The starting design is an antibody Fv that sits across several strands and neighbouring loops of nuclear transport factor 2 from Leptospira vanthielii. Every structure and binding outcome here comes from computation, and none from measurement. Residues are numbered sequentially along each chain, not by an antibody scheme.

Target: MKIPKIAETLIQASNERDVEMYLSCFTQNAIYADIGEKETVVGKKAIEKNFREMKYEVHTEPTHIEETSDKITMKVKATGNFKGSPLHFEYQIKLQSGLIQDLKIDLI

Starting design: VH: QVQLVQSGAEVRKPGASVKVSCKASGDTSGDLLASWVRQAPGQGLEWMGSINLIFDYTAYAQKFQGRVTITADESTSTAYMELSSLRSEDTAIYYCARDSPDISSLVSWGKGTLVTVSS VL: DIQMTQSPSTLSASIGDRVTITCRASEGILDLLAWYQQKPGKAPKLLIYKASNLQSGAPSRFSGSGSGTDFTLTISSLQPDDFATYYCQQQALPPLTFGGGTKLEIK

The two are predicted to dock like this:
């Protein structure tokens, strides 16, 4: 499966818990929304805080991807120490100038 | 689809507490969130709080913080809302509602429980 | 808290009219907005989820649009069954606030 570079970097940074690499994927004013948690944050500072405060050990792997010029829809399998593992999510990514402007994570 | 059955109407005096139950039946495998929404006579919908059934946390509207407790019993598929220190303005219909993963909205609603607070 | 400003509060219209109801969020919420219909004495029913997706069983004359902060619910040709109160709700961040409602009345 061929994965866009920005999506690959996002997943790698998340799995490695690499804060600097993770934040490099986003625009300065990006919106991150976790629909299942009902948590929406705006801007890199808030995204950093949210990322650092992750309370679960999670490994995420892509299972399906669809790409247009400015949008990526990516299905992932998340395995970890949370209730109901593994869970499946859909990432809806809107790009601006090659960086993530909007990330919406929906449980499927 | 999920069917939500709420406990019956309640009458209380000011200062008392009330606990309303909401039992889910049917296909509950996709439910993420149990929410409580109230509606005073002639008024709009007011979100009170939610319990997240996946991650076991609760969130409350600030207006009700300290007076409302939302709990759930997964073994019986039942959610509860308890409101304490009741006032006459707490007279309302109290709805429970459930989310599903692909909708991420209150897709299933109970019929409501009338709570009347009168001296 | 994210405030939801819904307008108009009351709308009078005739059968066959095109009706538009708006909802504005005080902060960006992407497309995380729901629309509900409520008839007197009944629980609300979901019409639109994620701003533009029609719920199963809802009439096709209902449509939703918008993203970010500005959202609309449109009824393309008003029917007798559509006289009700309509609410928006943001699904982005607790408190999961509702708009104040729009009562749609027969003219």

Target K38 is the hub, met by heavy-chain L33 and D99 and light-chain Q91 and P94. The heavy-chain CDRs also cover target G36 and E37 and reach D106 and L107. Light-chain CDR-L1 lies over target I31, I35, D102 and K104, while the CDR-L3 backbone hydrogen-bonds to target T40.

## Mutant 1: heavy-chain Y57M and light-chain L30G

Heavy-chain Y57 rests on target E37, hydrogen-bonding to its side chain and backbone, and light-chain L30 lies against target I31, D102 and K104. With both replaced, computed binding goes down, and the start remains the working design. The mutant has no reliable pose. Losing either the tyrosine's hydrogen bonds or the leucine's packing could be responsible.

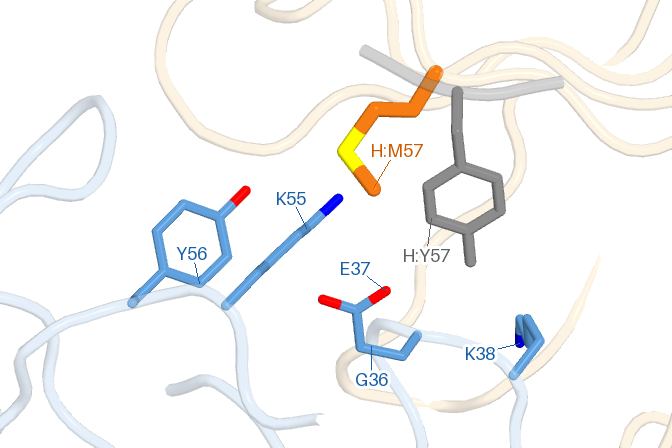
Heavy-chain Y57M laid onto the earlier pose, with the old side chain gray, the new one orange, and target residues including E37 and Y56 blue. Here and below, any dashes link polar atoms that lie close in one sampled model; the description keeps to bonds found in a majority of the models.

## Mutant 2: heavy-chain D102G

In CDR-H3, heavy-chain D102 only grazes target L107. The predicted effect of glycine is strongly positive, and this becomes the working design. The glycine backbone now hydrogen-bonds to the backbone of target L107. Its flexibility probably lets the loop meet the strand, and removing an acid near target D106 may also help.

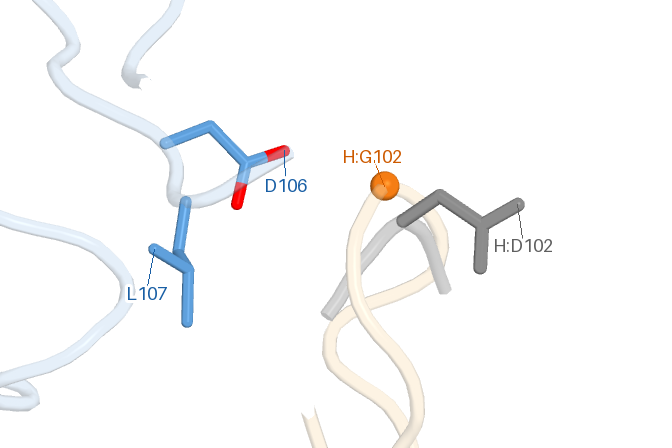
Heavy-chain D102G beside target D106 and L107.

## Mutant 3: light-chain L32F

Light-chain L32, in CDR-L1, leans on target I35. Phenylalanine leaves computed binding about level and is not kept. The ring reaches target A33 and K104 as well as I35, and contacts appear elsewhere, so a larger footprint alone does not guarantee a predicted gain.

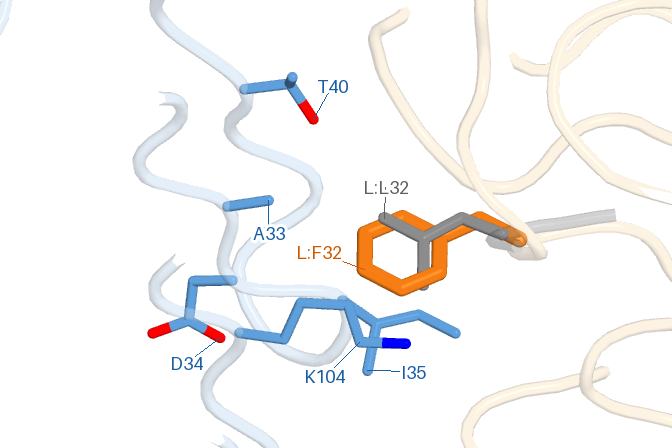
Light-chain L32F with target A33, I35 and K104.

## Mutant 4: light-chain D31N

Next door, light-chain D31 forms a salt bridge with target K104. Computed binding goes down sharply with the amide, so aspartate stays. Asparagine still hydrogen-bonds to the lysine and is nearly the same size, which suggests that the negative charge is what counts.

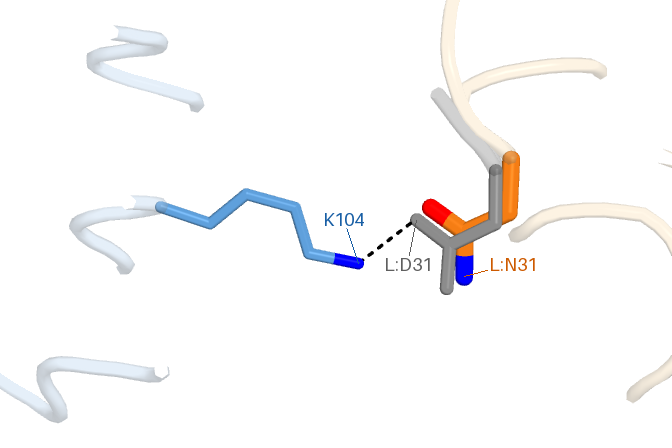
Light-chain D31N facing target K104.

## Mutant 5: light-chain L93I

Light-chain L93, in CDR-L3, brushes target K38, E39 and T40. The predicted effect is roughly neutral, and the working design is unchanged. Isoleucine only skims target K38 and T40, so neither hydrophobic side chain seems to contribute much.

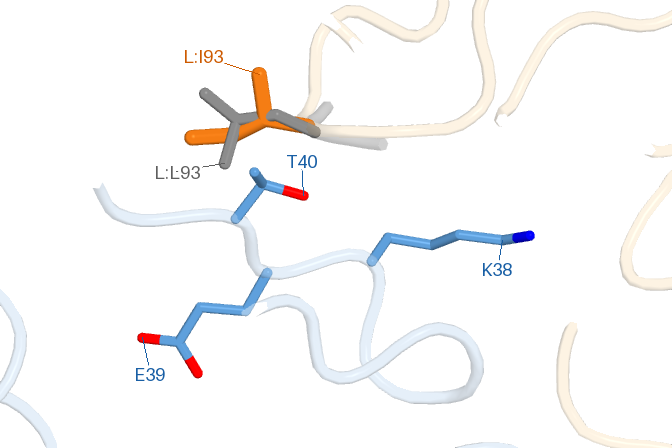
Light-chain L93I alongside target K38, E39 and T40.

## Mutant 6: light-chain L30V

This time light-chain L30, which covers target I31, D102 and K104, changes alone. The predicted effect is strongly negative, and leucine is retained. No dependable pose emerges to explain why, but the shorter, beta-branched valine may fail to span this patch of strand surface.

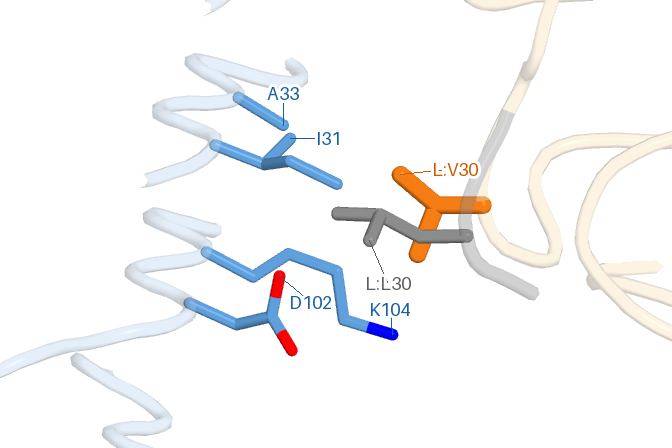
Light-chain L30V near target I31, A33, D102 and K104.

## Mutant 7: light-chain P94T

Light-chain P94 sits against target K38. With threonine, computed binding goes up, and the mutation joins the working design. The packing survives, and new backbone hydrogen bonds link light-chain T94 to target K38 and light-chain A92 to target E39. Proline has no backbone NH, so replacing it plausibly lets CDR-L3 pair more fully with the target strand.

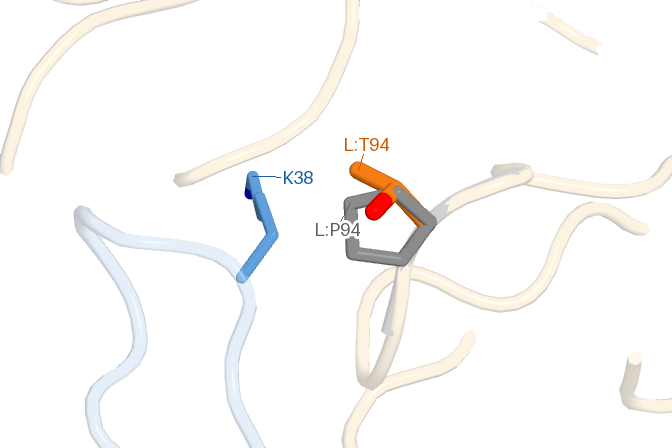
Light-chain P94T next to target K38.

## Mutant 8: heavy-chain S104R

Heavy-chain S104, in CDR-H3, hydrogen-bonds to target D106 and, through its backbone, to target K38. Computed binding hardly moves, and the mutant is set aside. Arginine keeps the K38 bond, lies against target I35 and D106, forms a salt bridge with D106 and bonds to the L107 backbone. However, light-chain K50 loses its own bridge to target D106, so the gains may be offset.

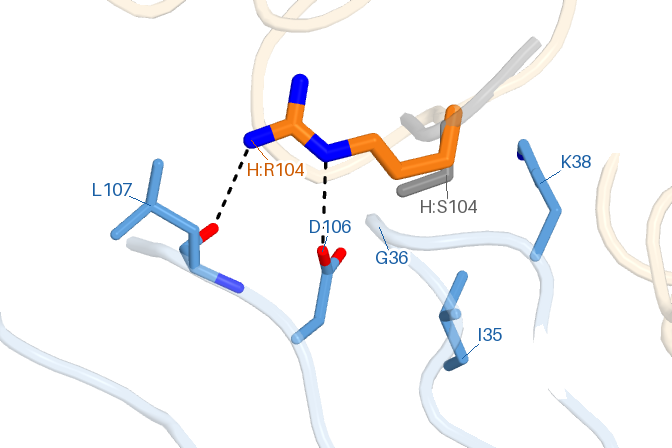
Heavy-chain S104R among target I35, K38, D106 and L107.

## Mutant 9: light-chain L30I and L93Y

Light-chain L30 spans target I31, D102 and K104, while light-chain L93 now rests on target E39. Together the mutations send computed binding far down, and neither is kept. Isoleucine retains only target K104, tyrosine settles on target T40, and light-chain T94 loses its packing on target K38. The reduced coverage at light-chain 30 fits the valine result, although the bulky tyrosine may share the blame.

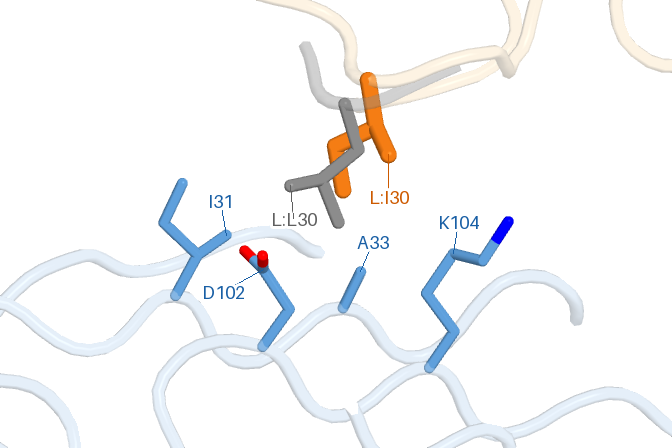
Light-chain L30I with target I31, A33, D102 and K104.

## Mutant 10: heavy-chain S104R and light-chain L93S

Beforehand, heavy-chain S104 bonds to target K38 and D106, and light-chain L93 contacts target E39. The predicted effect is positive, and both mutations enter the working design. Arginine makes the same contacts as in mutant 8, again at the cost of the light-chain K50 bridge, while light-chain S93 hydrogen-bonds to the backbone of target T40. Since arginine alone changes little, the small polar serine probably supplies the gain, though it may need the arginine to do so.

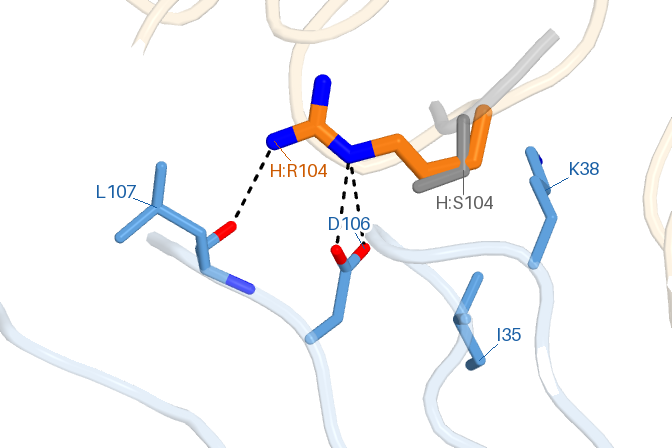
Heavy-chain S104R beside target I35, K38, D106 and L107.

## Mutant 11: heavy-chain Y57L and light-chain L96F

Heavy-chain Y57, in CDR-H2, now hydrogen-bonds to target Y56, and light-chain L96, in CDR-L3, presses on target K38. Computed binding drops steeply, so the pair is discarded. The pose shifts, leaving the leucine in faint contact with target G36 and K55 and the phenylalanine hardly reaching K38. Despite new contacts elsewhere, heavy-chain L32, L33 and N52 lose theirs with target G36, K38 and E37, respectively. Either the missing hydroxyl or extra bulk beside the lysine could drive the shift.

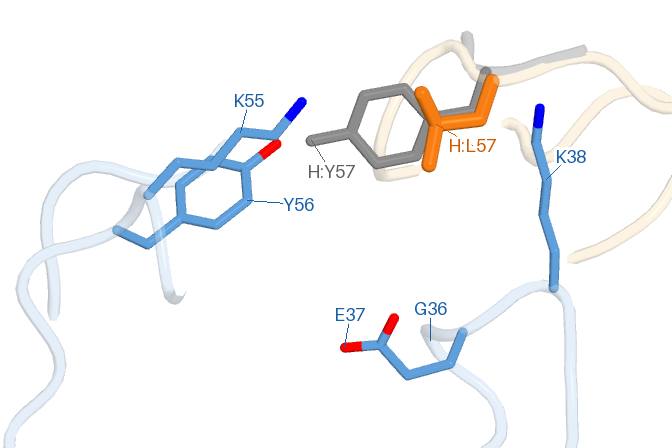
Heavy-chain Y57L near target G36, K55 and Y56.

## Mutant 12: heavy-chain D56R and R104I

Heavy-chain D56, in CDR-H2, just reaches target K83, whereas heavy-chain R104 engages target I35, K38, D106 and L107. The pair has a large negative predicted effect and is dropped. Isoleucine keeps the I35 and K38 contacts but loses D106 and L107, and heavy-chain R56 finds no stable partner. The lost salt bridge is a likely cause, though a positive charge near target K83 could also hurt.

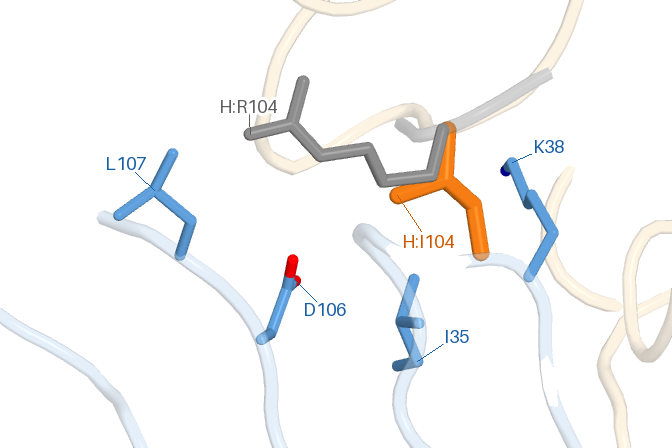
Heavy-chain R104I with target I35, K38, D106 and L107.

## Mutant 13: heavy-chain L33Y and R104V

Heavy-chain L33, in CDR-H1, touches target K38, and heavy-chain R104 bridges to target D106 among its other contacts. Computed binding goes down, and the working design stands. Valine holds only target I35. Tyrosine contacts target G36 and K38 and bonds to the G36 backbone, while salt bridges return from heavy-chain D99 to target K38 and from light-chain K50 to target D106. These may partly cushion the loss of arginine, but the mutations cannot be separated.

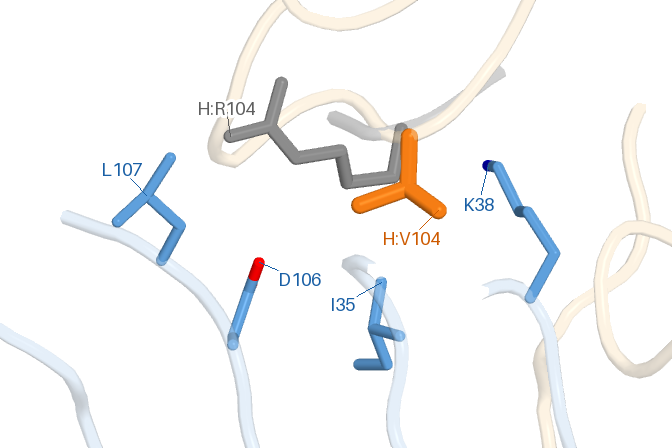
Heavy-chain R104V near target I35, K38, D106 and L107.

## Mutant 14: heavy-chain R104K

This mutation preserves the charge of heavy-chain R104, which lies against target I35 and D106. The predicted effect is negative, so arginine stays. Lysine keeps the salt bridge and hydrogen bonds, and light-chain K50 regains its bridge. What disappears is packing on target D106, along with that of light-chain T94 on target K38. Arginine's broad, flat tip seems to offer a fit that charge alone cannot.

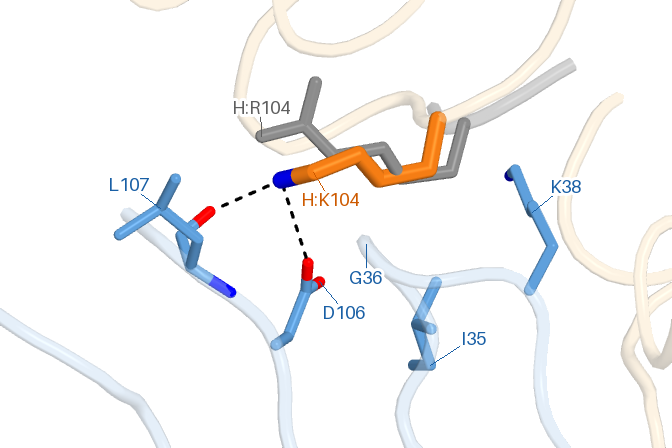
Heavy-chain R104K among target I35, K38, D106 and L107.

## Mutant 15: light-chain A92K

Light-chain A92 uses its backbone to hydrogen-bond with target E39 and T40. With lysine, computed binding goes down a long way, and the mutation is not adopted. There is no trustworthy pose to inspect, but a long, charged side chain may not fit where the backbones run so close.

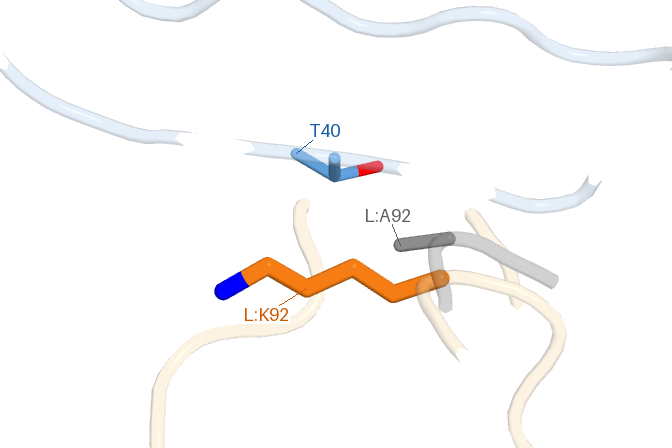
Light-chain A92K beside target T40.

## Mutant 16: light-chain S93D

Light-chain S93 hydrogen-bonds to the backbone of target T40. Aspartate has a strongly negative predicted effect, and serine remains. The pose is again uncertain, so the reason is tentative: aspartate cannot donate a hydrogen bond as the hydroxyl can, and it may repel target E39.

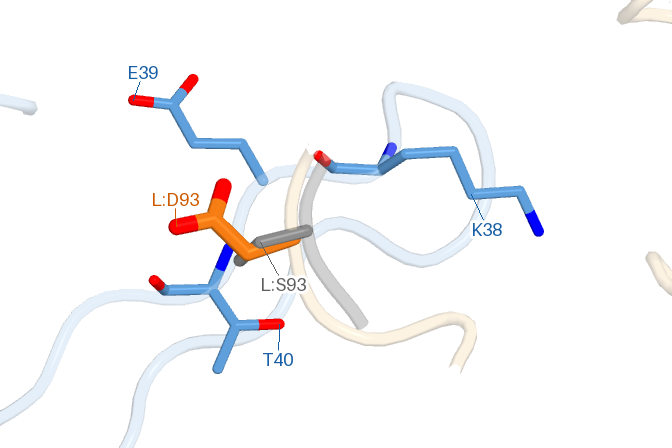
Light-chain S93D laid onto the earlier pose, with target K38, E39 and T40.

## Mutant 17: heavy-chain L33A

Heavy-chain L33 flanks target K38. Trimming it leaves computed binding essentially unchanged, and the mutation is not carried forward. Alanine makes no lasting contact, and heavy-chain L32 and N52 let go of target G36 and E37. Meanwhile, heavy-chain F55 moves from target F82 to G36, F89 and L107, which may compensate.

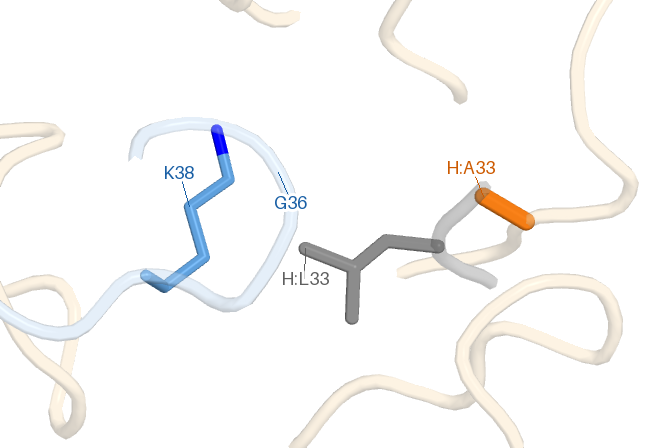
Heavy-chain L33A near target G36 and K38.

## The final design and what the target wants

The best design overall carries heavy-chain D102G and S104R with light-chain L93S and P94T. Its computed binding is far above that of the start, and its interface is predicted with confidence.

Final design: VH: QVQLVQSGAEVRKPGASVKVSCKASGDTSGDLLASWVRQAPGQGLEWMGSINLIFDYTAYAQKFQGRVTITADESTSTAYMELSSLRSEDTAIYYCARDSPGIRSLVSWGKGTLVTVSS VL: DIQMTQSPSTLSASIGDRVTITCRASEGILDLLAWYQQKPGKAPKLLIYKASNLQSGAPSRFSGSGSGTDFTLTISSLQPDDFATYYCQQQASTPLTFGGGTKLEIK

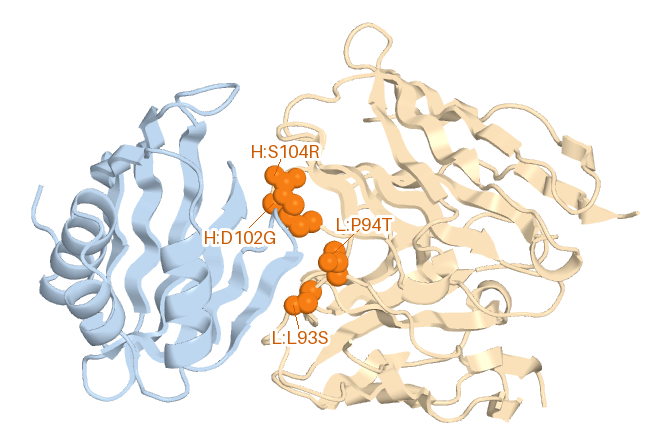
The final complex, with the target pale blue, the binder pale orange and side chains that differ from the start as orange spheres.

The predictions favor a binder that meets this target's strands backbone to backbone. Along target K38 to T40, that means a small alanine at light-chain 92, a small hydroxyl side chain at 93 and threonine in place of proline at 94. At target L107, it means glycine at heavy-chain 102.

Around those pairings, they favor leucine at light-chain 30 to cover target I31, D102 and K104, and an acid at light-chain 31 for target K104. With light-chain S93 present, arginine is preferred at heavy-chain 104, against target I35 and D106. Heavy-chain Y57 and light-chain L96 are sensible to keep, although they change only in double mutants.

The changes to avoid, as modelled, are shortening light-chain 30, neutralizing light-chain 31, putting lysine at light-chain 92 or aspartate at 93, and swapping heavy-chain R104 for lysine or, less certainly, a hydrophobic residue. Phenylalanine at light-chain 32 and alanine at heavy-chain 33 are tolerated but bring no predicted gain.